# Building a Binder Against the Rim of Acetoacetate Decarboxylase

The target is acetoacetate decarboxylase (ADC) from Pseudomonas, an enzyme that converts acetoacetate to acetone and carbon dioxide; the chain used here may be a single domain of it. The structures are modelled, and each verdict on binding comes from a predicted score for the interface, not from a measurement.

Target sequence: MSTSGDESSGPDTLAAPGPPVDDVPPSGQVPASILLNGGQTRIPRWPIYADSPGKVDRLLVYWRRGTTTDTVYDQNKQGPILETEFVIPLPASLWAGDGVAYLSYKVIPIAPPGNGFTTNDTVLYIDHSVVPLPELLGVSFLYTTLMNYLNCGTLPPIWDGVFIKIPYQGFREGDECVLTWRAYTSLTPAPQNYIDGTEGVFTHQLSRAEAENPEGFIMPPIPFATYIEPLLFGCGSAQYKIRRRPGGFIGESELRWVKVDRYLPGTAEPCGP

The binder is a minibinder of 72 residues, built from three helices and a leading loop.

Starting design: NLEDFNDFTLGALKRFIEMLREIGLTEIAKKLEKKVKKLEKQGKKPDKKVISEFMSAYEKADEKIEKKLKKK

This is the structural model for those sequences.
């Protein structure tokens, strides 16, 4: 309920609220989908509107970044206005650059002329760090069987570690591969199957030879202790990001997984060192 | 190859069959379990035909898991 209920211009004057932006929460934190694809605002039909033929209202939508204000919509609305709301696109280009955007609109009665109003701002926080990284090719697990197992017959043995290859993708000397490994008690690398304590993050800076190798490069092996030893039967997963100086991450791979069976053939005993 | 034989021991096949059930491939698991139980009673190792059937089942299981992971 408005505190005044009238057209007061004093300190307690209530301006109309800024328009909502579809899929943006009340916090104003802009989701990645909008930063990639653009968004839209929904402007409700105003209380006293052009409700009959011959009446006209003008709708203007303002977008402000820093000191620059753009008019992103400017249309006369001929009466009778039948729409209960107006959906105004906010194309992806408006969201460029991190920072704060301010969205408002103004309604001006044109025929008959009258006093218009301008809304308060909707405040939008733009942070491109939430945009998903470009997808990179998944890893290959080396020395697996035909069925994609590492087992007790694997050579080099699984207690030498899990050997992982990153396929060639035009990386550069100095790029940094940041690989995450996890082990699971099932053939499905799903969170509910995760084996606590087996997550490892392994970092490797590429030499020129590694970056230029058309066969890709091999990570230092995933150590057996901690990361593989708790896994008797199930799978391990690997997913990596590539970090490039002076910027940040330039991509993130699809998740790949390898089956693991540490039971010796014909026994219930695990293989190990 | 020694690692190929490890994938197709009766123990390994039984463990794989249980995982087929966990991912919802229960009819395939039931069919393959009958074959493993028969081999076990006979004291026989899987022949080429049985191994081929398990290889097909592994492919279906991997495909199903990949689809689940990409549905995210």
């Amino acid at each position: 309920m408005s505190t005044s209920g009238d057209e007061s211009s004093g300190p307690d004057t209530l301006a109309a609220p800024g328009p909502p932006v579809d899929d943006v929460p009340p916090s104003g934190q802009v989701p990645a989908s909008i930063l990639l694809n653009g968004g839209q605002t929904r402007i409700p039909r105003w209380p006293i509107y052009a409700d009959s033929p011959g009446k006209v209202d003008r709708l203007l939508v303002y977008w402000r970044r820093g000191t620059t204000t753009d008019t992103v919509y400017d249309q006369n609305k001929q009466g009778p206005i039948l729409e209960t709301e107006f959906v105004i696109p906010l194309p992806a280009s408006l969201w460029a650059g991190d920072g704060v955007a301010y969205l408002s609109y103004k309604v001006i009665p044109i025929a008959p002329p009258g006093n218009g109003f301008t809304t308060n701002d909707t405040v939008l926080y733009i942070d491109h760090s939430v945009v998903p990284l470009p997808e990179l090719l998944g890893v290959s697990f080396l020395y697996t069987t035909l069925m994609n197992y590492l087992n007790c017959g694997t050579l080099p043995p699984i207690w030498d570690g899990v050997f992982i290859k990153i396929p060639y993708q035009g990386f550069r000397e100095g790029d940094e591969c940041v690989l995450t490994w996890r082990a699971y008690t099932s053939l499905t690398p799903a969170p509910q199957n995760y084996i606590d304590g087996t997550e490892g993050v392994f970092t490797h800076q590429l030499s020129r030879a590694e970056a230029e190798n058309p066969e890709g490069f091999i990570m230092p092996p995933i150590p057996f202790a901690t990361y593989i030893e708790p896994l008797l039967f199930g799978c391990g997963s690997a997913q990596y990001k590539i970090r490039r100086r002076p910027g940040g991450f330039i991509g993130e791979s699809e998740l790949r997984w390898v089956k693991v069976d540490r039971y010796l053939p014909g026994t219930a005993e695990p293989c190990g060192p | 190859n020694l690692e190929d034989f490890n994938d197709f021991t009766l123990g390994a096949l039984k463990r794989f069959i249980e995982m087929l059930r966990e991912i919802g491939l229960t009819e395939i698991a039931k069919k393959l379990e009958k074959k493993v139980k028969k081999l076990e009673k006979q004291g026989k190792k899987p022949d080429k035909k049985v191994i081929s059937e398990f290889m097909s089942a592994y492919e279906k299981a991997d495909e199903k898991i990949e689809k689940k992971l990409k549905k995210k």

In the model, the starting design lies across target strands and loops. Its loop residue D7 hydrogen-bonds to the target's T145 and N151, while F8 rests against M147. On helix 1, R15 forms a salt bridge with D261 and lies along F233 and Y263; F16 and M19 cover L187, and E22 hydrogen-bonds to S186. Helix 3 supplies the rest: M55 and Y58 near M147, D62 paired with K259, I65 and E66 against W257, E66 also paired with R256, and L69 among P189, L255 and W257. The interface thus mixes greasy contacts with charge pairs. This design is the first reference.

## 1. T9V, M19S, K67E

This step makes three substitutions: T9V in the loop, M19S on helix 1 and K67E on helix 3. The set comes out behind the reference in the prediction, so the starting design stays. M19 covers the target's S186, L187 and F233; S19 keeps only L187, plausibly because serine is so much smaller. V9 has only a faint contact, as T9 did, and residue 67 has no steady one in either form. D7 and F8 also lose contacts, and the three effects cannot be separated.

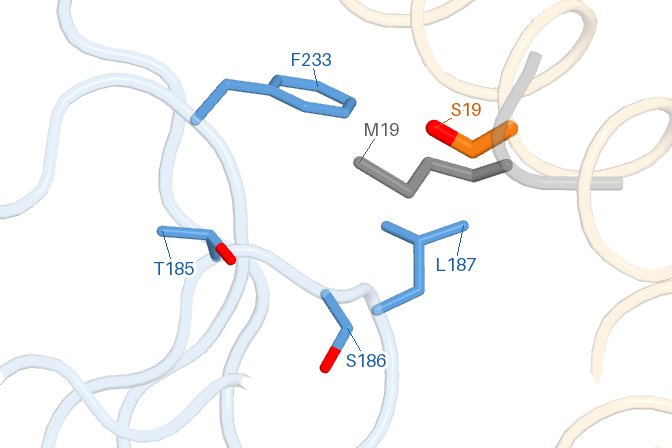
The binder's M19S, old side chain gray and new one orange, near the target's T185, S186, L187 and F233 in blue. The close-ups each come from a single predicted structure, whose polar contacts are dashed; the description keeps to bonds found in a majority of the models.

## 2. E66R

On helix 3, the single substitution is E66R. By the model, it is far less likely to bind, and the reference is unchanged. E66 pairs with the target's R256 and lies against W257. With arginine, the model settles on no reliable placement, so the new contacts cannot be read. A likely reason is charge: an attraction to R256 becomes a repulsion.

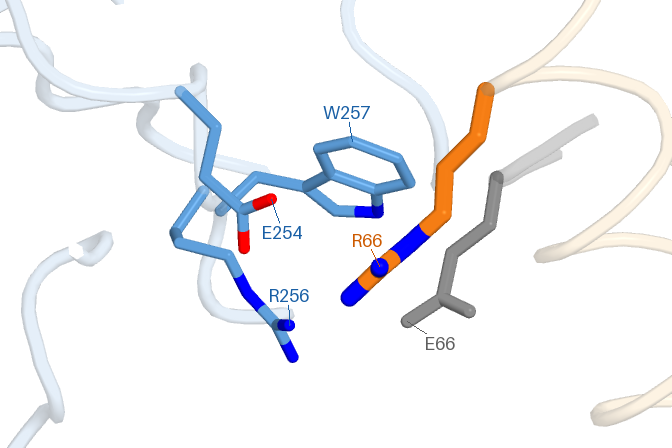
The binder's E66R beside the target's E254, R256 and W257.

## 3. D7E, A12S, I65L

Here the substitutions are D7E in the loop, A12S on helix 1 and I65L on helix 3. The calculation strongly disfavors the trio, and the starting design remains the reference. D7 bonds to the target's T145 and N151, A12 only grazes D261, and I65 covers L187 and W257. The variant has no trustworthy pose to compare. All three changes are chemically modest, and the contacts do not explain so large a drop.

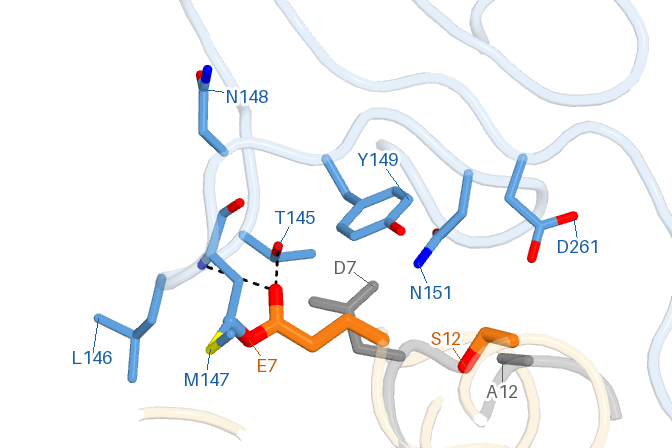
The binder's D7E and A12S near the target's T145, L146, M147, N148, Y149, N151 and D261.

## 4. K70R

K70R changes one residue in the loop after helix 3. Predicted affinity is about level with the reference, which stays in place. K70 has only a marginal contact with the target's E254, and R70 has no steady one. Elsewhere, the backbone of F5 gains a hydrogen bond to N151. The swap keeps the positive charge at a spot that contributes little, which probably accounts for the flat result.

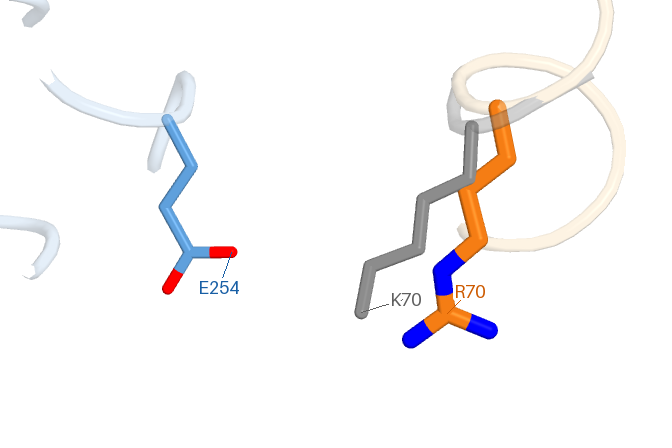
The binder's K70R near the target's E254.

## 5. N6Y

In the leading loop, N6Y is the only substitution. It comes out ahead in the prediction and becomes the new reference. N6 makes slight contact with the target's N151, G153 and P265. Y6 lies firmly against N151, C152, G153 and P265. The gain probably reflects size and aromaticity: a broad ring can cover a surface that the small asparagine leaves mostly open.

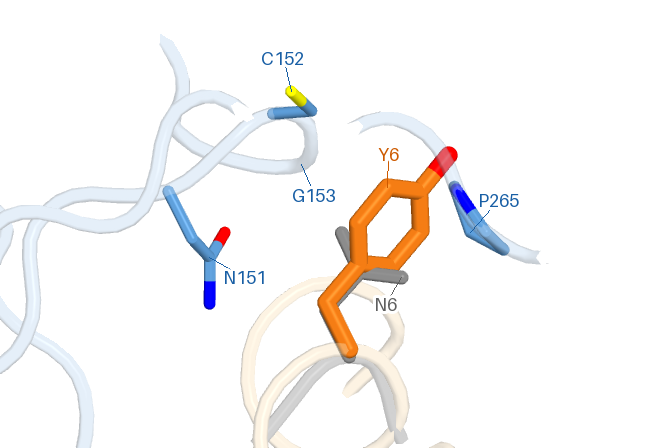
The binder's N6Y among the target's N151, C152, G153 and P265.

## 6. E66R

This step tests E66R again, now beside Y6. The variant is less likely to bind, by the model, and the reference with Y6 is kept. This time the pose can be read: R66 sits close to the target's R256, like charge facing like, and the salt bridge and the contact with W257 are gone. Y58 also loses its hydrogen bond to Y149, and K70 its salt bridge with E254. Repulsion at R256 is the simplest explanation.

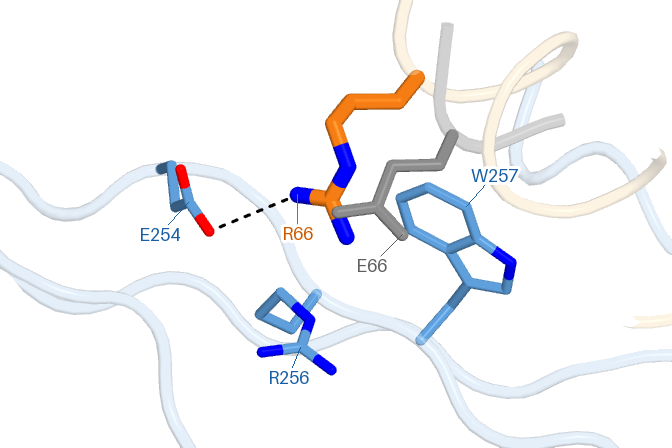
The binder's E66R, in the design carrying Y6, beside the target's E254, R256 and W257.

## 7. F5Y, D7E

Two neighboring loop residues change together, F5Y and D7E. The pair is favored by the calculation and joins Y6 in the new reference. Y5 gains only a faint contact with the target's L146. E7 gives up the bond to N151 but keeps the one to T145, adds another to the backbone of M147, and touches M147 as well as T145 and Y149. Glutamate's longer side chain may explain this wider reach, though the step does not separate E7 from Y5. K70 loses its salt bridge with E254.

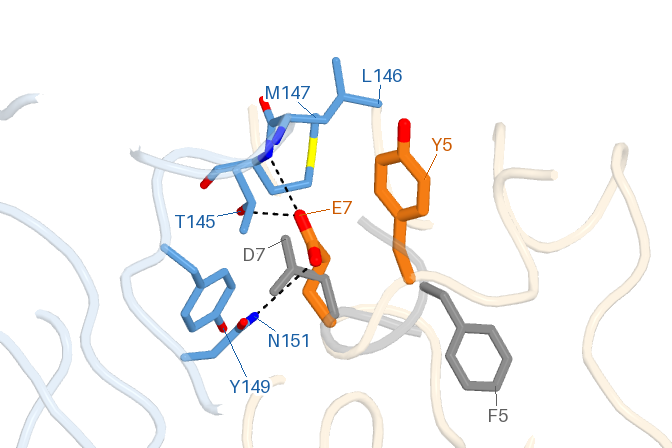
The binder's F5Y and D7E near the target's T145, L146, M147, Y149 and N151.

## 8. Y58M, D62F

Both substitutions, Y58M and D62F, fall on helix 3. Predicted affinity is far lower, and the reference stands. Y58 touches the target's M147, Y149 and K259 and hydrogen-bonds to Y149; D62 pairs with K259. No dependable pose emerges for the variant. Methionine cannot replace the tyrosine's hydrogen bond, nor phenylalanine the aspartate's charge, so either loss could matter.

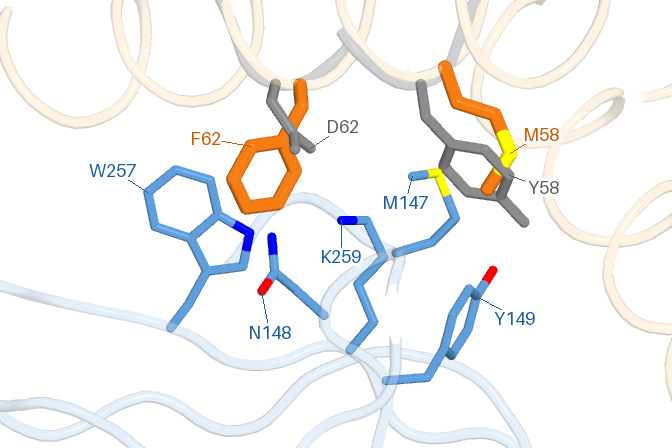
The binder's Y58M and D62F, laid onto the earlier design's pose, near the target's M147, N148, Y149, W257 and K259.

## 9. L2Y, T9L, R15F

The substitutions are L2Y and T9L in the loop and R15F on helix 1. Together they come out far behind in the prediction, leaving the reference as it was. L2 only brushes the target's L146, and T9 touches P265. R15 does more, pairing with D261 and lying along F233 and Y263. The variant's own contacts are not resolved. Losing the positive charge opposite D261 is a plausible cause, but this step does not isolate it.

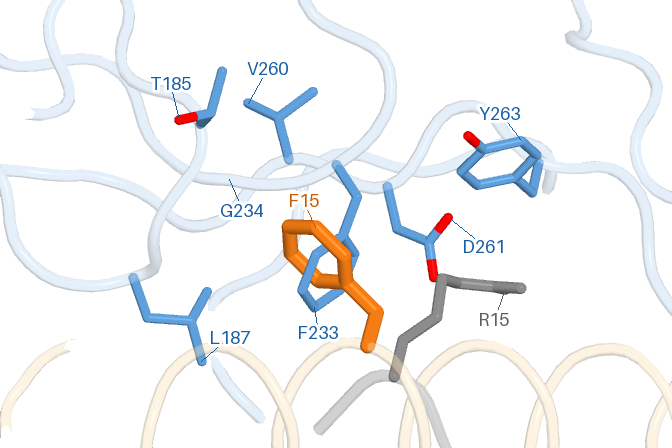
The binder's R15F, laid onto the earlier design's pose, near the target's T185, L187, F233, G234, V260, D261 and Y263.

## 10. E7R, L69M

This step pairs E7R in the loop with L69M on helix 3. By the model, the variant is far less likely to bind, and the reference holds. R7 keeps the hydrogen bond to the target's T145 but loses the bond to M147's backbone and the close contacts with T145, M147 and Y149. M69 still covers P189 and W257 but not L255. Small gains by Y5, M55 and I65 do not offset this. The thinner contact at residue 7 may weigh most, though L69M could contribute.

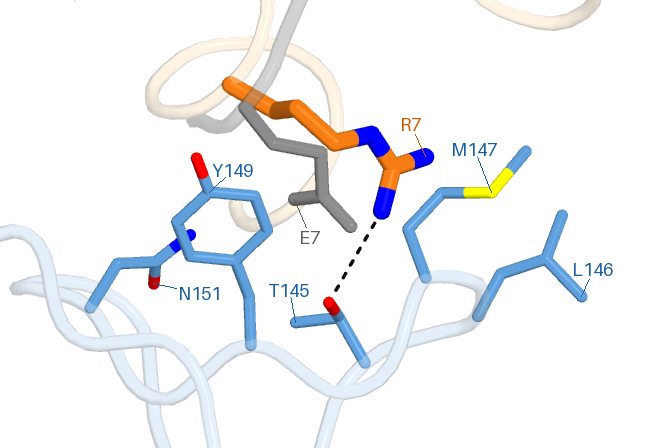
The binder's E7R near the target's T145, L146, M147, Y149 and N151.

## 11. E7N, L69A

The same two positions change, now as E7N and L69A. The calculation strongly disfavors the pair, so the reference is retained. N7 keeps its hydrogen bond to the target's T145 and its contact with M147 and Y149, but not the bond to M147's backbone. A69 reaches only W257, leaving P189 and L255 uncovered. Both new side chains are smaller, which fits the lost contacts. E3 picks up new ones with T145, N151 and G153, without rescuing the prediction.

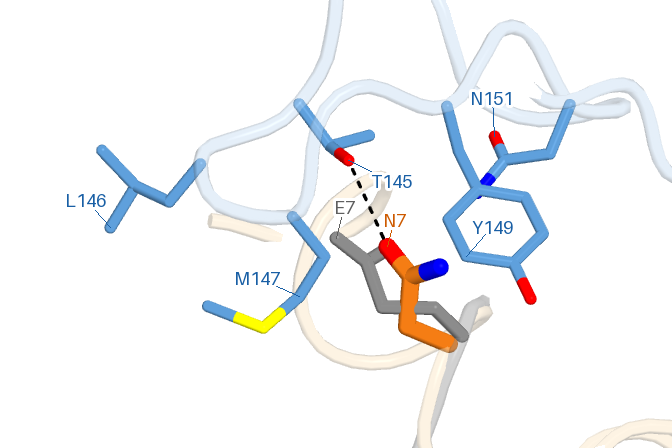
The binder's E7N near the target's T145, L146, M147, Y149 and N151.

## 12. E7V, R15E, E66S

Three substitutions arrive together: E7V in the loop, R15E on helix 1 and E66S on helix 3. They come out far behind the reference, which does not change. In the reference, E7 hydrogen-bonds to the target's T145 and M147, R15 pairs with D261, and E66 pairs with R256. The model gives the variant no reliable pose. R15E would set a negative charge against D261, a likely problem, but the other two swaps also remove polar partners.

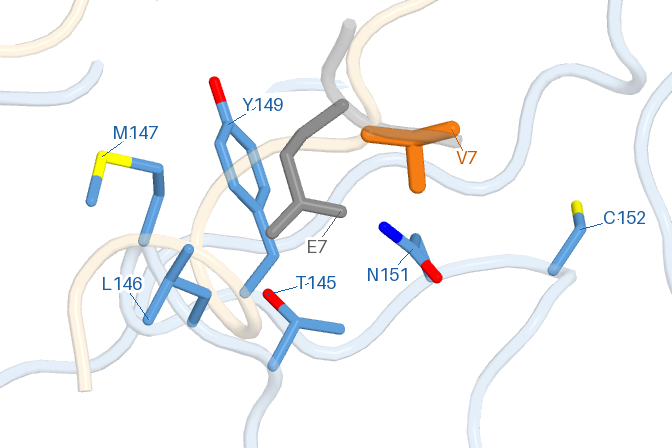
The binder's E7V, laid onto the earlier design's pose, near the target's T145, L146, M147, Y149, N151 and C152.

## 13. Y5F, E66Q

Y5F returns the loop residue to phenylalanine, and E66Q alters helix 3. Predicted affinity is essentially unchanged, and the reference stays. F5 grazes the target's L146 just as Y5 does. Q66 loses the salt bridge with R256 but still lies against W257. Glutamine is neutral, so it probably avoids the repulsion that arginine meets here.

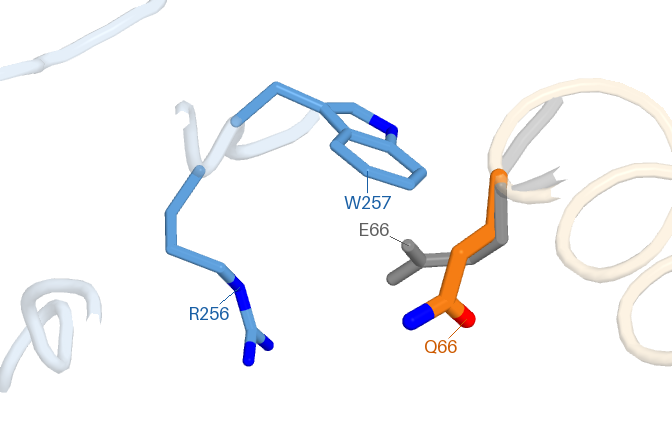
The binder's E66Q beside the target's R256 and W257.

## 14. Q42E

Q42E is a single substitution on helix 2. The prediction barely distinguishes it from the reference, which is kept. Neither Q42 nor E42 has a steady contact with the target, so a flat result is unsurprising. D62 gains a contact with W257, with no visible benefit.

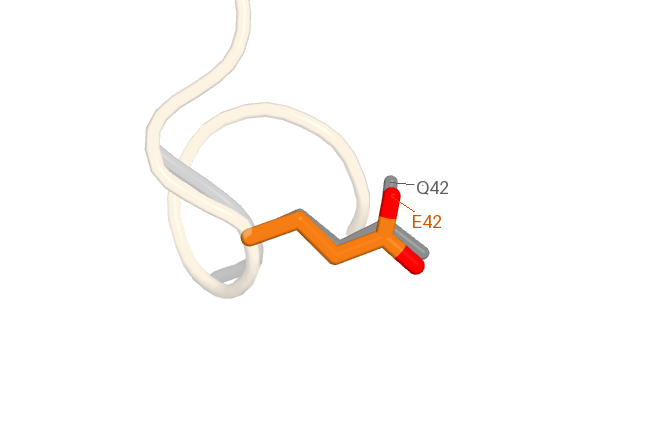
The binder's Q42E, with no target residue close enough to be drawn.

## 15. R15L

On helix 1, R15L is tested alone. It is far less likely to bind, by the model, and the reference remains. R15 pairs with the target's D261 and lies along F233 and Y263; for L15 no trustworthy pose appears. Leucine is greasy enough for the aromatic neighbors but carries no charge for D261, which is probably the decisive loss.

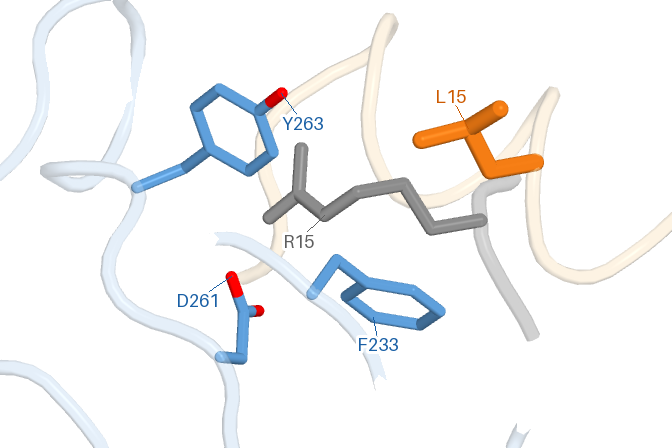
The binder's R15L near the target's F233, D261 and Y263.

## 16. T9S, M19S, A61F

The substitutions are T9S in the loop, M19S on helix 1 and A61F on helix 3. The set comes out ahead in the prediction and becomes the new reference. S9 only grazes the target's P265, and S19 keeps L187 while giving up S186 and F233. F61 covers L187 and K259, where A61 has no steady contact. F16 loses L187, I65 trades L187 for T188, and D62 gains W257. The large aromatic ring at 61 may make up for the shorter residue 19, but the step does not prove it.

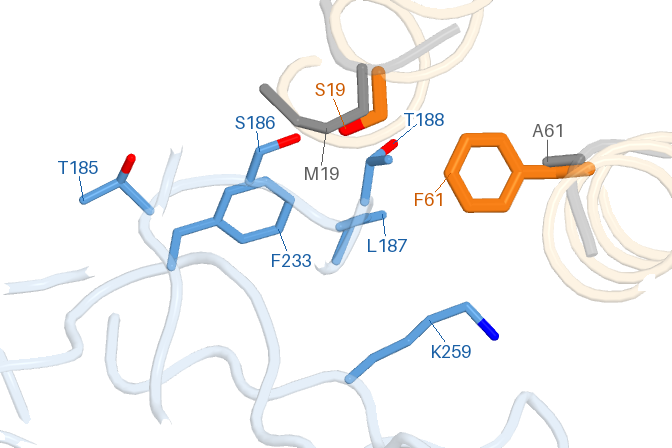
The binder's M19S and A61F near the target's T185, S186, L187, T188, F233 and K259.

## The overall best

The last reference is the best design overall, and its predicted affinity is far higher than the starting design's. It carries F5Y, N6Y, D7E, T9S, M19S and A61F.

Final design: NLEDYYEFSLGALKRFIESLREIGLTEIAKKLEKKVKKLEKQGKKPDKKVISEFMSAYEKFDEKIEKKLKKK

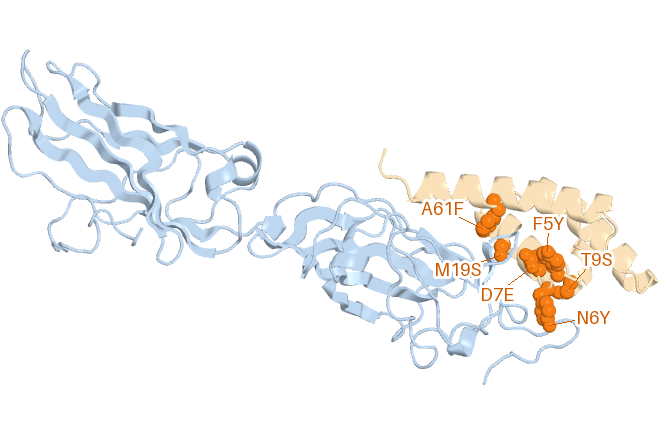
The whole final complex, target pale blue and binder pale orange, with the side chains that differ from the start as orange spheres.

## What this target wants from a binder

The predictions favor charges that match the target's own. Position 15 needs a positive side chain opposite D261: leucine alone fails badly there in the model, and phenylalanine and glutamate appear only in sets that fall far behind. Position 66, facing R256, should avoid a positive charge. Glutamate suits it, and neutral glutamine seems tolerated.

They also favor a broad aromatic at position 6, against C152, G153 and P265. Phenylalanine at 61, over L187 and K259, is promising but was tested only in company.

At position 7, glutamate looks best near T145 and M147, with some doubt: it also appears in one losing set, and its replacements always came with other changes. Y58, D62 and L69 are worth keeping for their contacts, though none was tested alone. Serine at 19 appears in one losing set and one winning set, so its own effect is open. Positions 42 and 70, which have little steady contact, tolerate the like-sized swaps tried and offer little to gain.